Interviewer: What surface of the target does this binder cover?

Designer: A polar, arginine-rich patch of helices and loops on a helix-turn-helix domain-containing protein from Bacilli. The binder, an 86-residue miniprotein, lays its second and third helices across it. All structures and binding outcomes here are computed, not measured.

Interviewer: The target sequence is: MIGTHIRDLRSARQMSQDELGKLVNIDQTLISRVERNHRKVTVDELPKFAKALGVSTEDLLNGEKVSR

The starting binder is: SNIFEELKEEGEKVIELAKRIKESGKESKEEIVKRAKVYLDDFINDKLEELDEELEEQGLEVSDEYEKELFSLAKKIIDKMEEALQ

Co-folded model of the target and the binder:
Amino acid sequence: MIGTHIRDLRSARQMSQDELGKLVNIDQTLISRVERNHRKVTVDELPKFAKALGVSTEDLLNGEKVSR
Amino acid sequence: SNIFEELKEEGEKVIELAKRIKESGKESKEEIVKRAKVYLDDFINDKLEELDEELEEQGLEVSDEYEKELFSLAKKIIDKMEEALQ
Repeated sequence: MIGTHIRDLRSARQMSQDELGKLVNIDQTLISRVERNHRKVTVDELPKFAKALGVSTEDLLNGEKVSR
Repeated sequence: SNIFEELKEEGEKVIELAKRIKESGKESKEEIVKRAKVYLDDFINDKLEELDEELEEQGLEVSDEYEKELFSLAKKIIDKMEEALQ
């Protein structure tokens, strides 16, 4: 689930997997596995993904736009 | 399965489309290449997701080397596109 959200955010920002991988210091094949939900995002990695994708860690974990 | 052949065929189509967009003058080479990289990453992910489901039924998974070769091919397609758009 988190991997699908990461993919959607990355694609919406027109960012390649290689670009995301460089920002979070993870190889492209591992980014692909995260996005396919075949590799877990560690608690240490979560803030790096959130920063790279311009969202909060809460937004990333919830997998949807925040509504107020 | 034949994801490499599908990627080669898709790459040829993407390069031809990129040439038409470049000649239209609406986007720069850099913009075209950036969108193509995202497109090919998503194309490969979609194919790998289908393969993941099939392999999980057999207790198997995609190897690191298989995935690296696919992404390496995508980089070669992008290199060919950049040459074609000069």

Binder N45, in helix 2, hydrogen-bonds to target Q17, S32 and E35 and rests against R36. Which way does N45D shift affinity?

Designer: Upward, by prediction, so this becomes the working design. Aspartate keeps the bonds to target Q17 and S32, while binder F71 loses contact with Q17. The negative charge probably suits the surrounding arginines enough to offset repulsion from target E35.

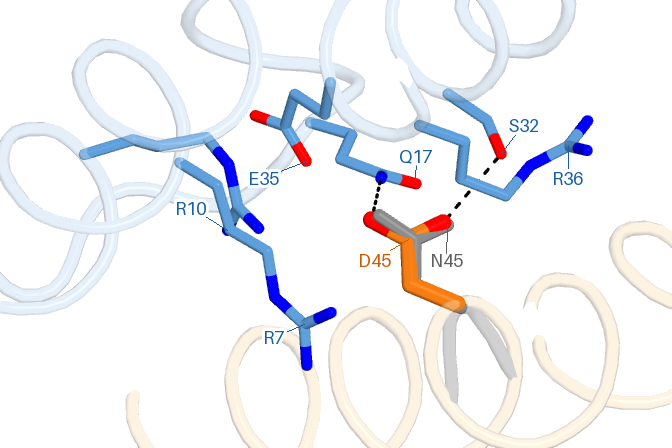
N45D amid target R7, R10, Q17, S32, E35 and R36, with the old side chain gray, the new one orange and target residues blue. Only one of the repeated predictions is pictured each time, with dashes for its possible hydrogen bonds; only those that persist from model to model count as bonds in the text.

Interviewer: Binder D42, in helix 2, forms salt bridges with target R7 and R10 and hydrogen-bonds to S11. Binder K68, in helix 3, grazes target T29. How does binding shift with D42W and K68Q?

Designer: Predicted binding hardly shifts, and the working design stays. Tryptophan finds no steady contact, and binder D46 loses target R7. New contacts may compensate, including binder Q68 against target T29 and salt bridges from binder D45 and K75 to target R7 and D18, respectively.

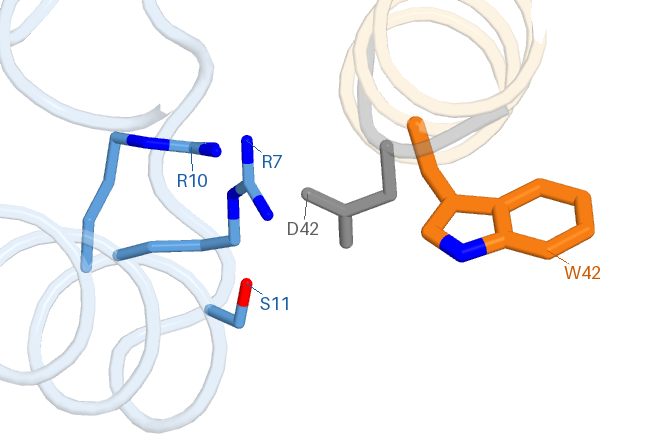
D42W beside target R7, R10 and S11.

Interviewer: Binder A74 and E82, in helix 3, have no steady target contact. Would A74Q with E82K hurt?

Designer: No, the pair is predicted to help, and both are carried forward. Q74 hydrogen-bonds to target Q28, while K82 finds no partner. Glutamine's longer, polar side chain is a plausible cause, though neither substitution is tested alone.

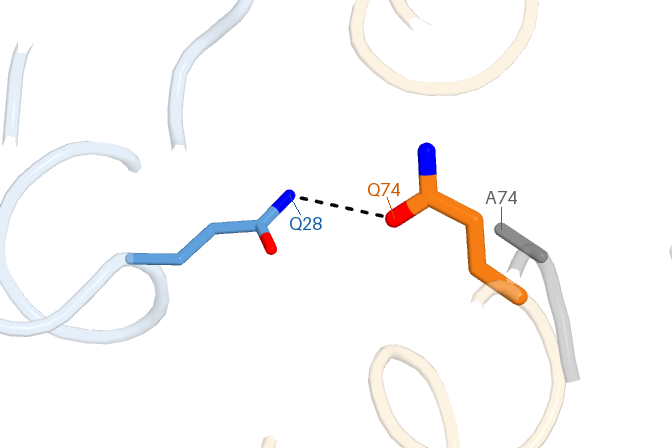
A74Q beside target Q28.

Interviewer: Binder E61, in a loop, has no lasting contact, and D64, in helix 3, pairs with target R33. Is the variant with E61V and D64E predicted to bind more strongly?

Designer: No, the prediction is much weaker binding, so it is dropped. E64 only brushes target R33, and V61 stays out of the interface. The lost salt bridge may contribute, but so may a valine that unsettles the loop.

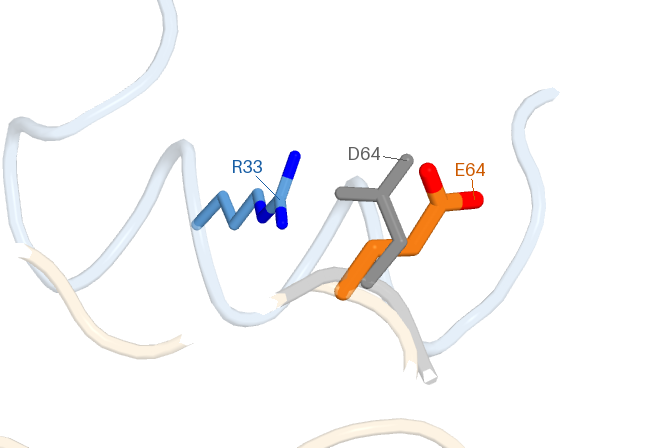
D64E beside target R33.

Interviewer: Binder V38, in helix 2, nestles against target loop residues Q14, M15 and S16. Binder E67, in helix 3, touches target T29 and bridges to R33 and R36. Could V38F with E67R give a tighter hold?

Designer: No, the modelled hold is far looser. The binder cannot be placed reliably, so its new contacts are unknown. Arginine would presumably repel the target's arginines, and phenylalanine may crowd the loop.

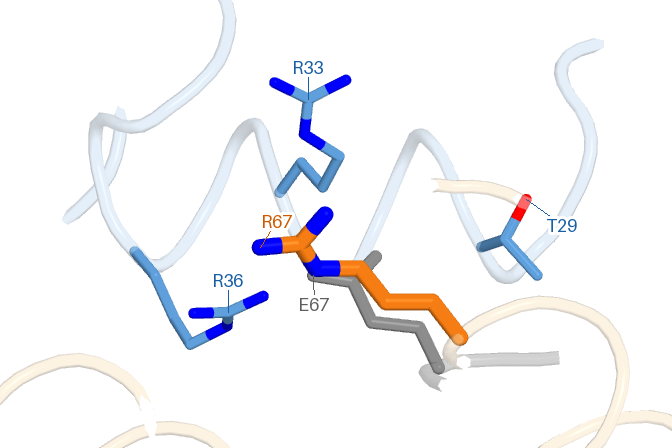
E67R with target T29, R33 and R36.

Interviewer: Binder L48, in helix 2, leans on target R36, and binder F71, in helix 3, covers target Q28, T29 and S32. Would L48A with F71A make a stronger or weaker binder?

Designer: Much weaker, as computed. A48 still meets target R36, but A71 scarcely reaches the surface, and binder D41 and Q74 lose their hydrogen bonds to target Q28. The ring may both fill space and support those bonds, although its share of the loss isn't isolated.

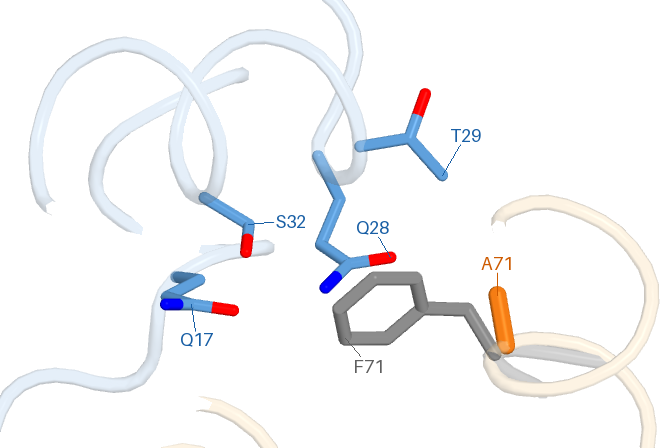
F71A with target Q17, Q28, T29 and S32.

Interviewer: Binder D52, in helix 2, forms a salt bridge with target R36 and a hydrogen bond with H38. Binder K68 skims target T29. In which direction do D52E and K68R move affinity?

Designer: Sharply downward, in the prediction. Yet E52 keeps the same partners and R68 still skims target T29, so the contacts don't explain the drop.

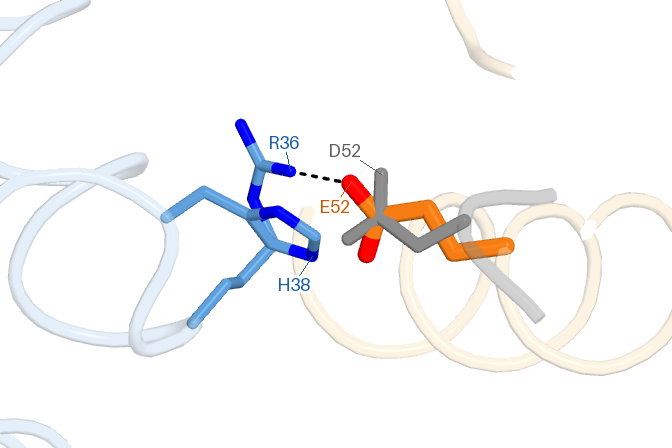
D52E beside target R36 and H38.

Interviewer: Binder L48 and D52 both meet target R36, and D52 also holds target H38. How does binding respond to L48R with D52T?

Designer: It is expected to fall steeply, and no dependable bound arrangement emerges. My inference is that adding a positive charge and removing a negative one makes this stretch a poor neighbour for target R36.

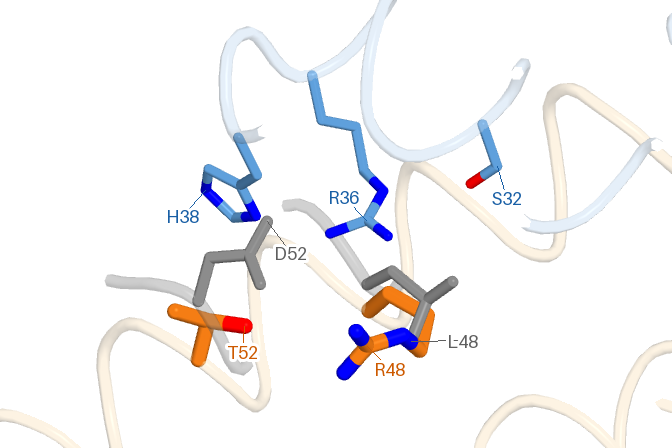
D52T and L48R with target S32, R36 and H38.

Interviewer: Binder K37, in helix 2, lightly touches target S16. Would K37H hurt how the binder sticks?

Designer: Yes, it's predicted to hurt, even though histidine sits more fully against target S16. Losing lysine's positive charge near target D18 might matter, but the contacts offer no clear explanation.

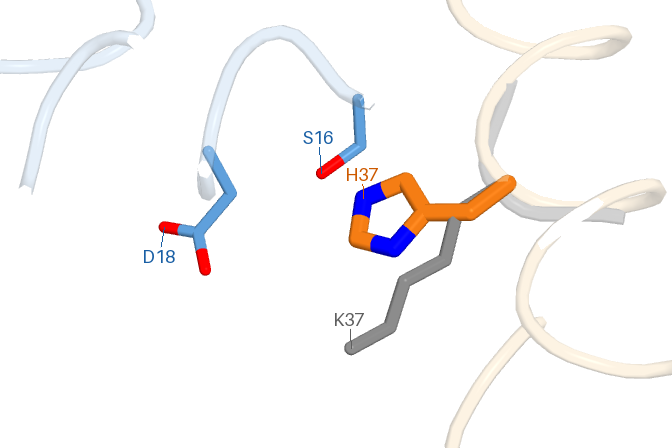
K37H beside target S16 and D18.

Interviewer: Binder D45 hydrogen-bonds to target Q17 and S32, touches R36 and lies near the like-charged E35. Does D45L bind more strongly?

Designer: No, it is modelled as binding more weakly. Leucine lies against target R7, Q17, S32 and R36, but its side chain cannot hydrogen-bond. Relieving the repulsion apparently doesn't repay putting a greasy group in so polar a site.

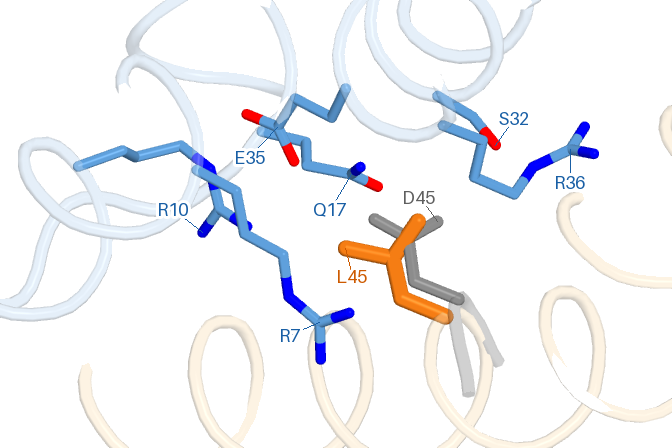
D45L amid target R7, R10, Q17, S32, E35 and R36.

Interviewer: Binder D42 engages target R7, R10 and S11, including a backbone hydrogen bond with R7, and binder L48 rests on target R36. Could D42P with L48I tighten the hold?

Designer: No, the predicted hold is looser. I48 still meets target R36, but P42 has no steady contact. Binder V38 loses target Q14 and M15, and binder D46 loses target R7, though new salt bridges form elsewhere. Proline may distort helix 2, which would explain why its neighbours are affected.

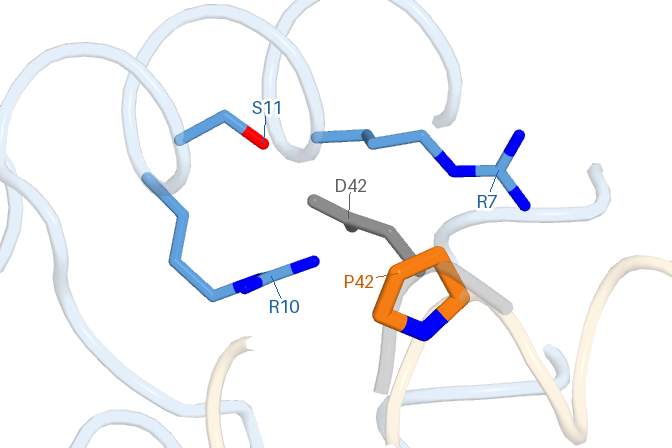
D42P beside target R7, R10 and S11.

Interviewer: Binder R35, in helix 2, just reaches target Q14, and binder K80, in helix 3, has no stable contact. With R35L and K80R, is the binder stronger or weaker?

Designer: Much stronger, by prediction, and this becomes the working design. Leucine settles against target Q14, while R80 remains off the interface. Better packing or less positive charge facing an arginine-rich target could help, and an indirect effect of K80R can't be excluded.

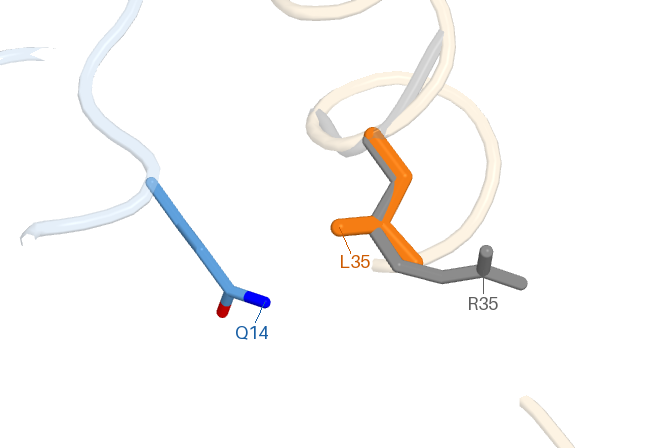
R35L beside target Q14.

Interviewer: Binder K29, in helix 2, has no regular target partner, while D52 holds target R36 and H38. Which way does affinity go with K29A and D52E?

Designer: Computed affinity goes far down. A29 gains no contact, E52 keeps aspartate's partners, and binder E67 slips off target T29, which explains little. Both variants containing D52E fare badly, suggesting the longer acid fits poorly, though each carries another substitution.

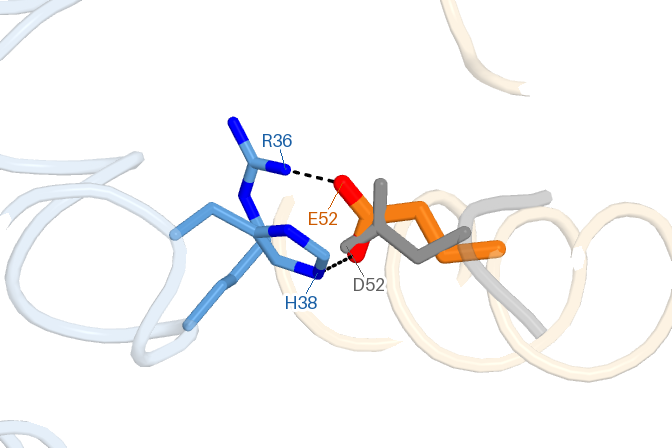
D52E with target R36 and H38.

Interviewer: Binder D41, in helix 2, hydrogen-bonds to the backbone of target Q17 and to Q28. How does binding shift, if at all, with D41Y?

Designer: It shifts strongly downward in the prediction. Tyrosine spreads over target S16, Q17, D18 and Q28 without those hydrogen bonds, and binder Q74 loses its bond to Q28 too. Salt bridges gained elsewhere don't rescue it. The site seems to need a small hydrogen-bond acceptor.

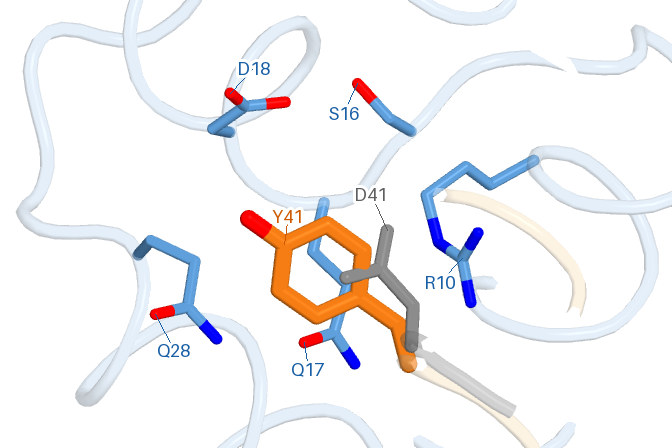
D41Y amid target R10, S16, Q17, D18 and Q28.

Interviewer: Binder L35 sits against target Q14, and binder D64 forms a salt bridge with target R33. Would L35A with D64E hurt?

Designer: No real effect is predicted, and the working design stays. A35 loses target Q14 and E64 hardly meets R33, but binder V62 gains a backbone hydrogen bond with that arginine. Either this compensates or the lost contacts matter little. So D64E isn't always costly, and the earlier gain with R35L may not come from leucine's packing.

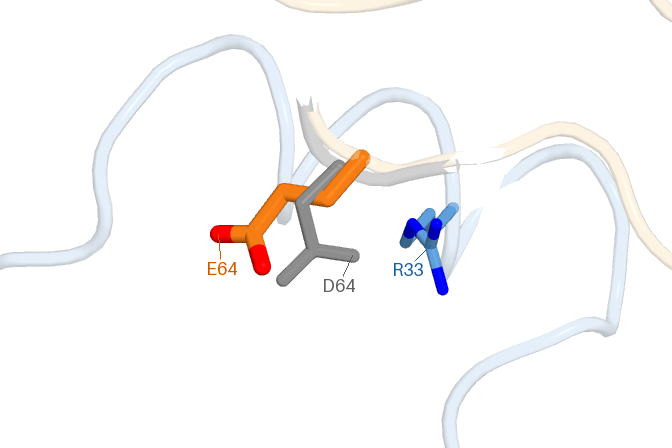
D64E with target R33.

Interviewer: Binder D46, in helix 2, pairs with target R7, and binder L48 lies along target R36. Would you call the variant with D46L and L48G stronger or weaker?

Designer: Weaker, as modelled. L46 has no steady contact, and G48 is nearly out of reach of target R36. Binder D42 also loses its bonds to target R7, though binder D45 picks up that arginine. Lost charge, lost packing and glycine's tendency to loosen helices could all contribute.

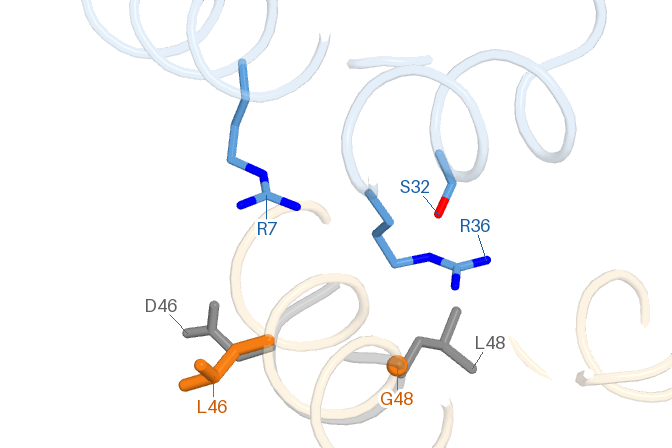
L48G and D46L with target R7, S32 and R36.

Interviewer: Which design comes out best overall?

Designer: The one carrying R35L, N45D, A74Q, K80R and E82K. It is predicted to bind far better than the starting binder, with a confidently modelled interface. Its sequence is: SNIFEELKEEGEKVIELAKRIKESGKESKEEIVKLAKVYLDDFIDDKLEELDEELEEQGLEVSDEYEKELFSLQKKIIDRMKEALQ

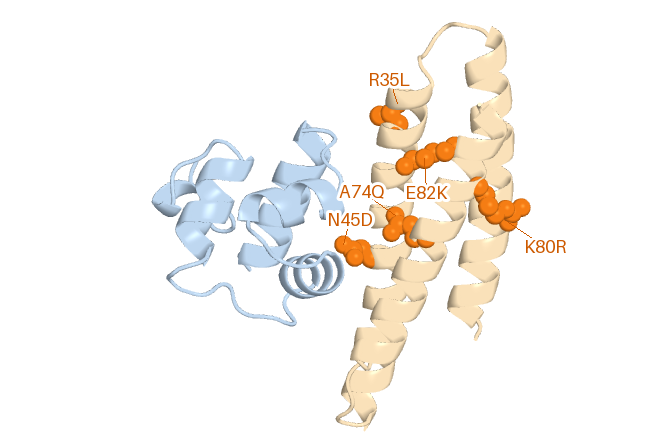
The final complex, with the target pale blue, the binder pale orange and side chains that differ from the start as orange spheres.

Interviewer: What does this target want from a binder?

Designer: The predictions favor an acidic face, with binder D42, D46 and E49 toward target R7, and binder D52 and E67 toward target R36. They favor short aspartates that accept hydrogen bonds at binder positions 41 and 45, where single substitutions give the clearest evidence, and lysine over histidine at 37.

Less certainly, since these come from paired substitutions, they favor aspartate at binder position 52, glutamine at 74 to reach target Q28, a nonpolar residue at 35, and hydrophobic packing from V38, L48 and F71. The salt bridges of binder D42 and D64 appear replaceable when other contacts form.

They disfavor a bulky ring at binder position 41 and leucine at 45. The paired variants also argue against placing arginines opposite the target's own, enlarging binder V38, lengthening D52, shrinking F71, and putting proline or glycine in helix 2.